Side-chain replacements in a minibinder directed at a GyrI-like protein

The starting design was a helical minibinder of 93 residues, modelled against a GyrI-like domain-containing protein from Faecalibaculum rodentium. Structures and effects on binding alike were computed rather than measured.

Target sequence: MSEEIRIVETTEMPVYGLRQHMAVKDFGTAFGTIFEQVAKDHLQPAGPTGARYYDEEFDREDSDIEVFIPLASKEGANASVGGMTCAKLTHKGGYSTLDESYARLVKWIEENGYQTTGAPYELYTKTGYENPNPATWETDIYFPVEKTQG

Starting design: GMSLAEVVAKLKKGFGLDYEGPTDEEIRENYQEQIEVLEESGLPNAEEFIEKLREIAENILSLLEAGEIEDAIREAGIARAQFLSNLIISANQ

In silico complex, binder last:
Amino acid sequence: MSEEIRIVETTEMPVYGLRQHMAVKDFGTAFGTIFEQVAKDHLQPAGPTGARYYDEEFDREDSDIEVFIPLASKEGANASVGGMTCAKLTHKGGYSTLDESYARLVKWIEENGYQTTGAPYELYTKTGYENPNPATWETDIYFPVEKTQG
Amino acid sequence: GMSLAEVVAKLKKGFGLDYEGPTDEEIRENYQEQIEVLEESGLPNAEEFIEKLREIAENILSLLEAGEIEDAIREAGIARAQFLSNLIISANQ
């Protein structure tokens, strides 16, 4: 069951990220590349891993995606995430139903007098690392928005 | 022992799932290789991470057996990323 959709002011996070065209199956390799560099540069992870999606339509086999890890400080960061007004929805459950949560979020944005201003991003706040049961997994979805000007 | 960066470089491949492979046997061989890296790593918490790696691998195999292909593929990447993050956090302390 998803939490209530709400407007939030997000804090800007320094991240180490990798943006490229990739398939969903490529996330492991992309994160591996990130964490190899994080280890080489002696950087400190400081939050859940995440992904930012730049296409208007997601294609699981080829999309413009930025995977990232928040860092404890700006030192060594190559990008930032957040620092803007977002509509937020917490997706509960496995990843095969993420599209339903996005549909709810987009509909809510339009119905509540907002419009999107940037690429949505996900933070994987509860994963199979914490608990193997998909029903316990959580993904926070943030969609940058602003009020629609009349 | 290995540096943290060398350990991460050897572990970054993960389980490498896609719709065309690997087989259950290849997944089990892959995670055994990763266990060996951790056993040889010299990291102070290696045994705790070995246990976590087994849990992740068994979850992926369980999802595949249940026909939950999308969850298995995404979890192979996402849980792996959290594993590497926690490994680095632990090593930095």

The binder's fourth helix formed most of the interface, running from a salt bridge with target Arg60, past target Tyr95 and Tyr129, to a hydrophobic patch around target Phe35 and Pro45. The first helix lay against the target helix bearing Gly32, Glu36 and Ala39, while the third met the target loop around Tyr129. Each design was made from the best one so far, termed the template.

F15M with F83L gave a better predicted binder. In the first helix, Phe15 had made no steady target contact, whereas Met15 lay against target Gly28 and Gly32, where the absence of side chains leaves room for a flexible, nonpolar group. In the fourth helix, Leu83 retained the contact that phenylalanine had made with target Tyr129. The contributions of the two replacements could not be separated, and both entered the template.

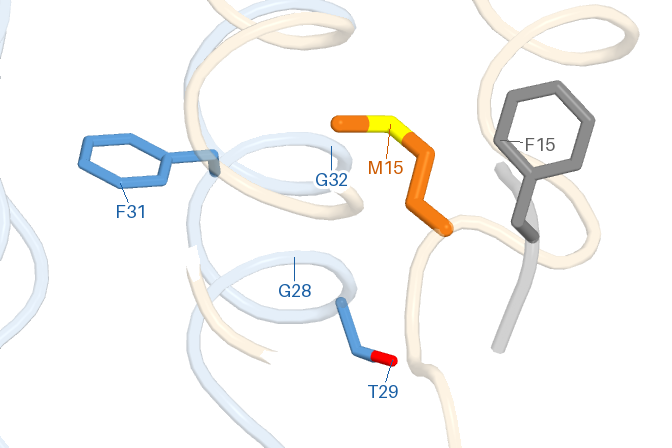
F15M near target Gly28, Thr29, Phe31 and Gly32, with the old binder laid onto the new pose (old side chain gray, new orange, target residues blue). The close-ups each come from a single predicted structure, whose polar contacts are dashed; the description keeps to bonds found in a majority of the models.

For the N59V variant, binding probably persisted unchanged. Asn59, in the third helix, had rested on target Pro132, and valine touched both this residue and Trp137. A nonpolar side chain suits those rings, but binder Asp71 lost its own contact with Trp137, perhaps offsetting any benefit. The template was retained.

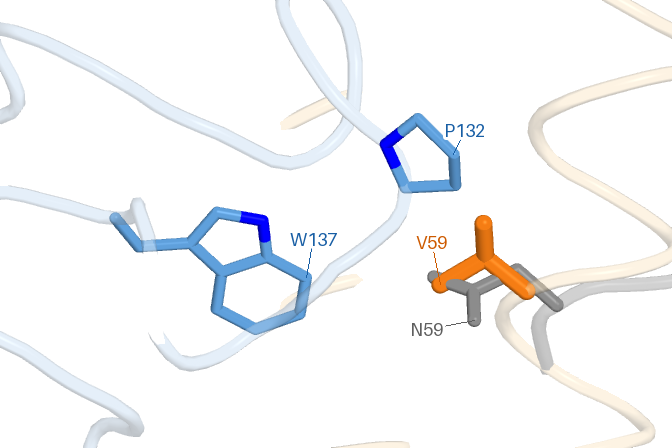
N59V beside target Pro132 and Trp137.

The predicted effect of E36D, judged against the template, was neutral. Binder Glu36 lay in the second helix without a steady target contact, and aspartate made none either. Shortening an acidic side chain away from the interface presumably mattered little, and the replacement was not kept.

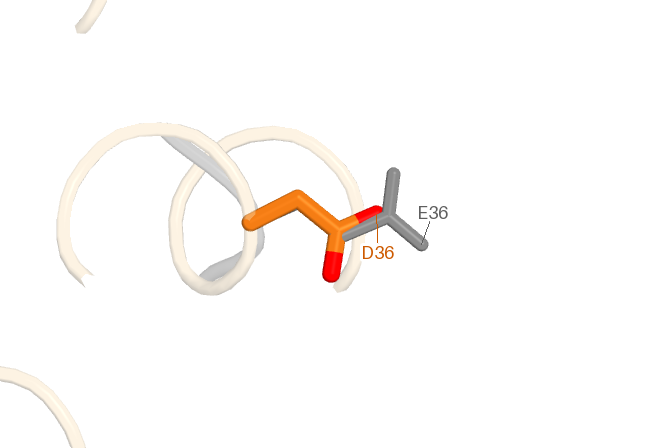
E36D in the binder, with no target residue near enough to be drawn.

Computed binding by the R74V variant resembled that of the template. At this fourth-helix position, valine sat against target Val24 and Tyr95 as arginine had done. This suggested that nonpolar contact, which the arginine stem also supplies, was sufficient in this template. Arg74 stayed in place.

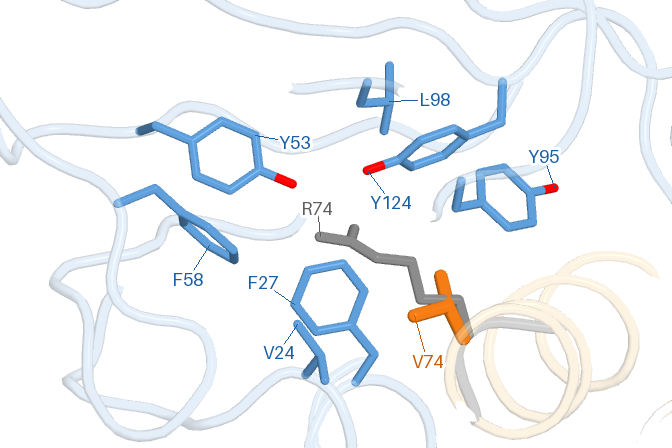
R74V among target Val24, Phe27, Tyr53, Phe58, Tyr95, Leu98 and Tyr124.

With M15Q and I88W in the binder, predicted binding worsened greatly. The polar Gln15 lost methionine's contacts with target Gly28 and Gly32. Trp88, late in the fourth helix, kept isoleucine's contacts with target Phe35 and Pro45 and added Ala39, but the pose shifted, and binder Leu4 and Ala5 parted from that same alanine. The bulky indole may have displaced the first helix, although either replacement could have been responsible. Both were discarded.

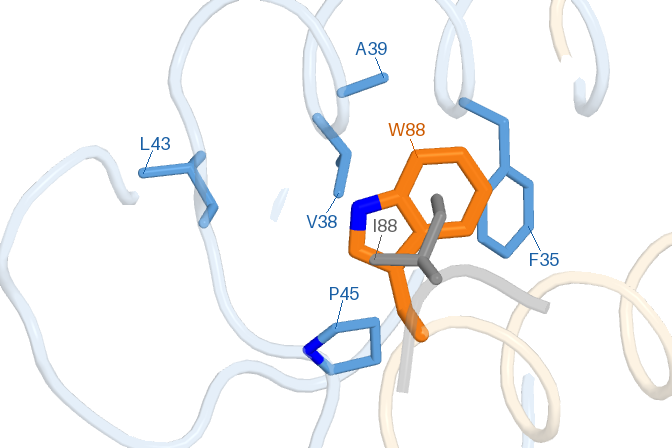
I88W beside target Phe35, Val38, Ala39, Leu43 and Pro45.

A81W with L84I greatly weakened modelled binding. In the fourth helix, Ala81 had touched target Phe31, while tryptophan spread across Gly28, Phe31, Gly32 and Phe35 and hydrogen bonded to the Gly28 backbone. Ile84, like leucine, met target Phe35. The contacts alone did not explain the loss. A large ring may have crowded the closely apposed helices, or the β-branched isoleucine may have fitted poorly. Neither was carried forward.

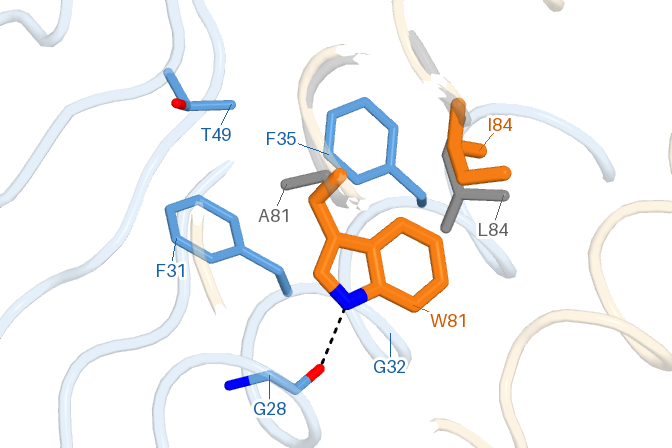
A81W and L84I with target Gly28, Phe31, Gly32, Phe35 and Thr49.

M15F with R74E produced a worse predicted binder. Phenylalanine, unlike in the starting design, now covered target Gly28 and Gly32 as methionine did. Glu74 preserved the contacts with target Val24 and Tyr95 and gained a salt bridge to Arg60. Since valine had been tolerated here, the cost of partly burying a carboxylate was a likelier cause than the loss of arginine, though the change at position 15 could also have contributed. The pair was rejected.

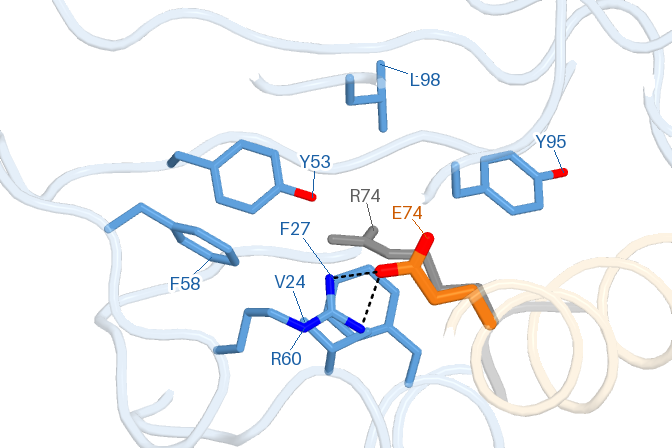
R74E with nearby target residues, including Val24, Arg60 and Tyr95.

For the K52D variant, binding was predicted to deteriorate sharply. Lys52 had extended from the third helix to lie against target Tyr129 and hydrogen bond to its backbone. Aspartate made no steady contact, probably because it was too short, and its negative charge would be poorly suited to a backbone carbonyl. The template kept its lysine.

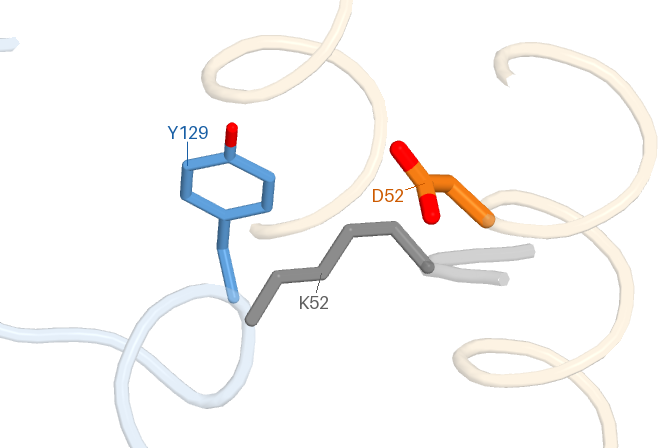
K52D and target Tyr129.

The effect of K52R on computed binding was neutral. Arginine maintained the packing against target Tyr129 without lysine's backbone hydrogen bond. That bond therefore appeared dispensable, provided that a long, positively charged side chain still reached the tyrosine. Arginine was not adopted.

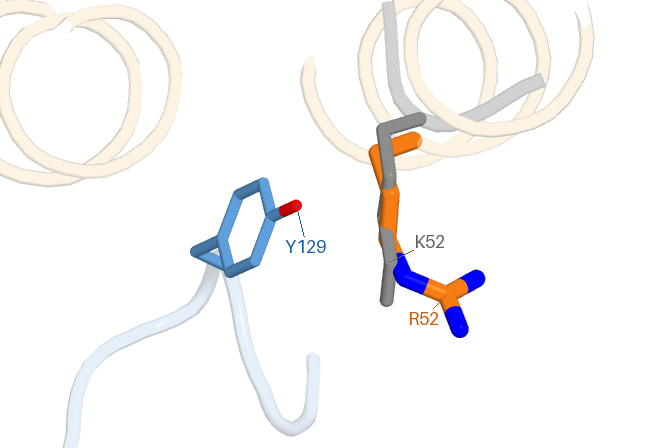
K52R and target Tyr129.

Predicted binding by the variant carrying L17Q and I78L was similar to that of the template. Leu17, in a binder loop, had only grazed target Lys25, and glutamine had no lasting contact. In the fourth helix, Leu78 remained against target Tyr95 and Tyr124 while exchanging Thr127 for Phe31. This aromatic site seemed to accept either aliphatic isomer, and the template was left as it was.

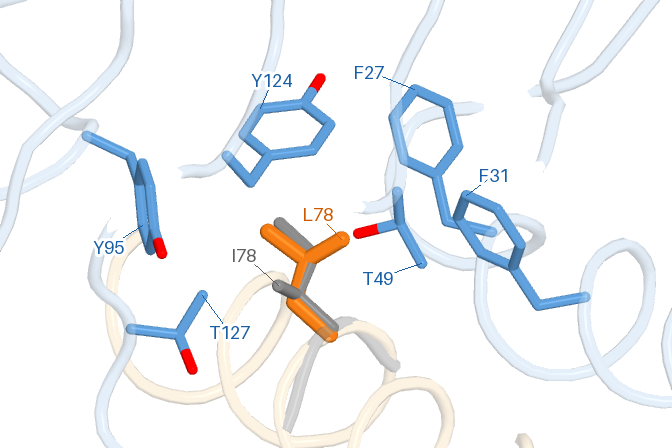
I78L among target Phe27, Phe31, Thr49, Tyr95, Tyr124 and Thr127.

G77A strengthened predicted binding. Gly77, in the fourth helix, had only brushed target Gly28 and Phe31, whereas the alanine methyl group settled against Phe27. Elsewhere, binder Lys12 gained a hydrogen bond to target Thr33, and binder Arg74 a salt bridge with target Glu122. Alanine plausibly filled a small hydrophobic gap and, having a higher helical propensity than glycine, steadied the helix. This design became the template.

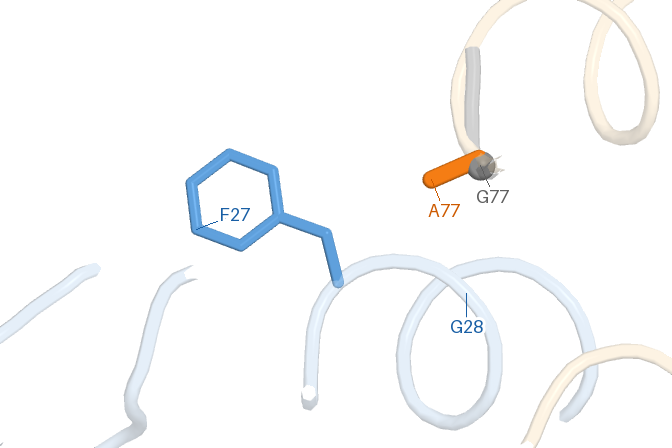
G77A beside target Phe27 and Gly28.

With A9R and M15E in the first helix, modelled binding worsened. Arg9 lay against target Glu36, as alanine had, without forming a salt bridge. Glu15 kept methionine's contact with target Gly28 but traded Gly32 for Thr29, and binder Arg74 lost its polar links to target Tyr53 and Glu122. A charge may have been unwelcome over the glycine surface, but its effect was not isolated. Both replacements were dropped.

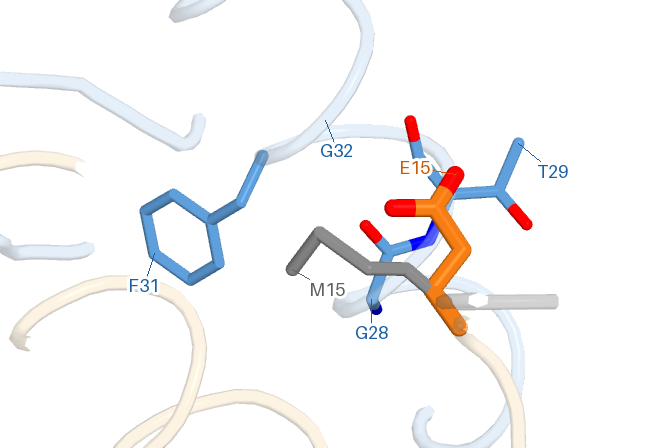
M15E near target Gly28, Thr29, Phe31 and Gly32.

K12H brought no appreciable change in predicted binding. From the first helix, lysine had touched target Gly32, hydrogen bonded to Thr33 and formed a salt bridge with Glu36. Histidine kept these partners, substituting a hydrogen bond for the salt bridge and adding others to the target backbone at Thr29 and Thr33. The two polar arrangements were apparently comparable, and Lys12 was retained.

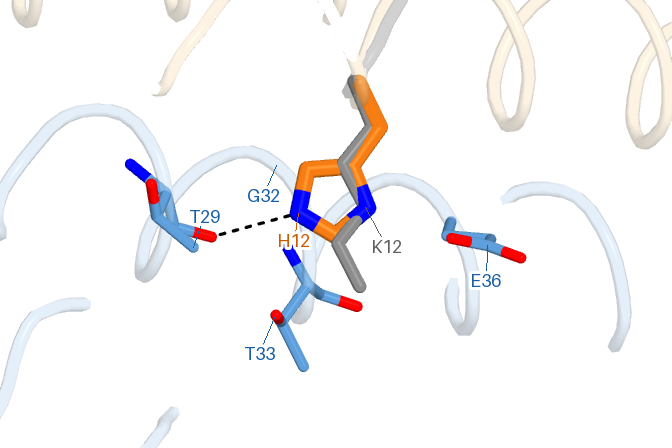
K12H beside target Thr29, Gly32, Thr33 and Glu36.

For the L84E variant, binding was expected to deteriorate. Glutamate still met target Phe35 from the fourth helix, but a carboxylate is a poorer partner than leucine for a nonpolar ring and is costly to remove from water. Further along, binder Ile88 lost contact with target Val38 and Ala39, and binder Asn92 lost its hydrogen bond to the backbone of target Leu43, suggesting that this end had loosened. Leu84 was kept.

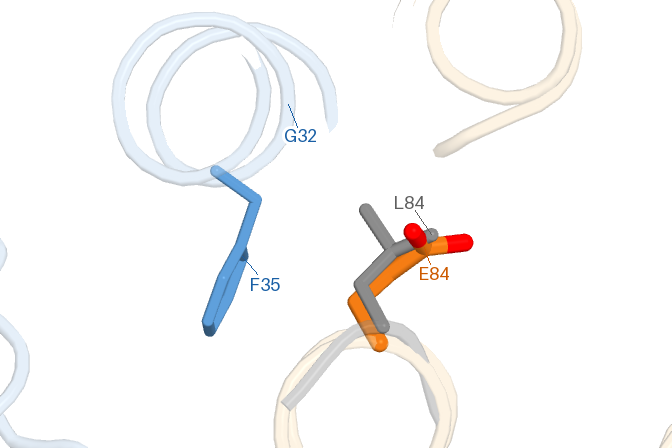
L84E beside target Gly32 and Phe35.

Judged against the template, I89V had a neutral effect on computed binding. Both side chains rested on target Pro45 near the end of the fourth helix, so the additional carbon of isoleucine seemed to contribute little. The replacement was not taken up.

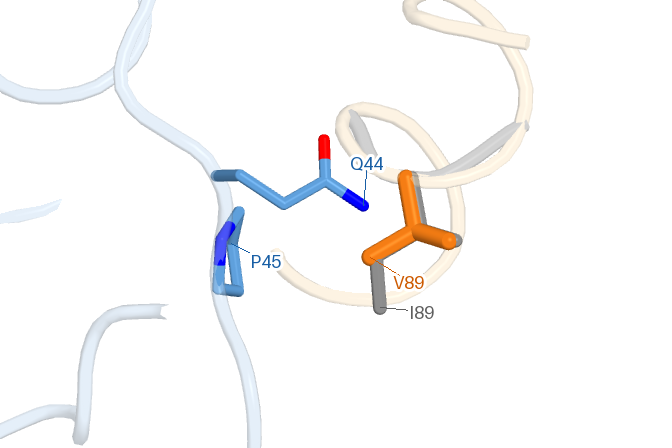
I89V beside target Gln44 and Pro45.

The best design overall carried F15M, G77A and F83L. Its interface was modelled with confidence, and its predicted binding was far better than that of the starting design.

Final design: GMSLAEVVAKLKKGMGLDYEGPTDEEIRENYQEQIEVLEESGLPNAEEFIEKLREIAENILSLLEAGEIEDAIREAAIARAQLLSNLIISANQ

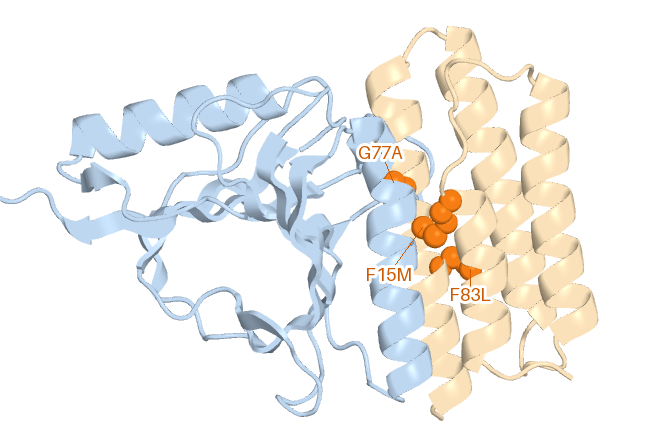
The whole final complex, with the target pale blue, the binder pale orange and the side chains introduced by F15M, G77A and F83L as orange spheres.

Taken together, the predictions favored a fourth helix that met the target's aromatic residues with nonpolar side chains of modest size: alanine at binder position 77 against Phe27, isoleucine or leucine at 78 against Tyr95 and Tyr124, and leucine at 84 against Phe35. They also favored a long, basic residue at position 52 to reach target Tyr129, and binder Met15 and Leu83 as a pair. Lysine or histidine served at position 12, arginine or valine at 74 (compared only before G77A), and isoleucine or valine at 89. The clearest choices to avoid were aspartate at 52 and glutamate at 84. On the weaker evidence of paired replacements, the predictions also disfavored polar residues at 15, glutamate at 74 and tryptophan at 81 or 88, even where the new side chain touched more of the target.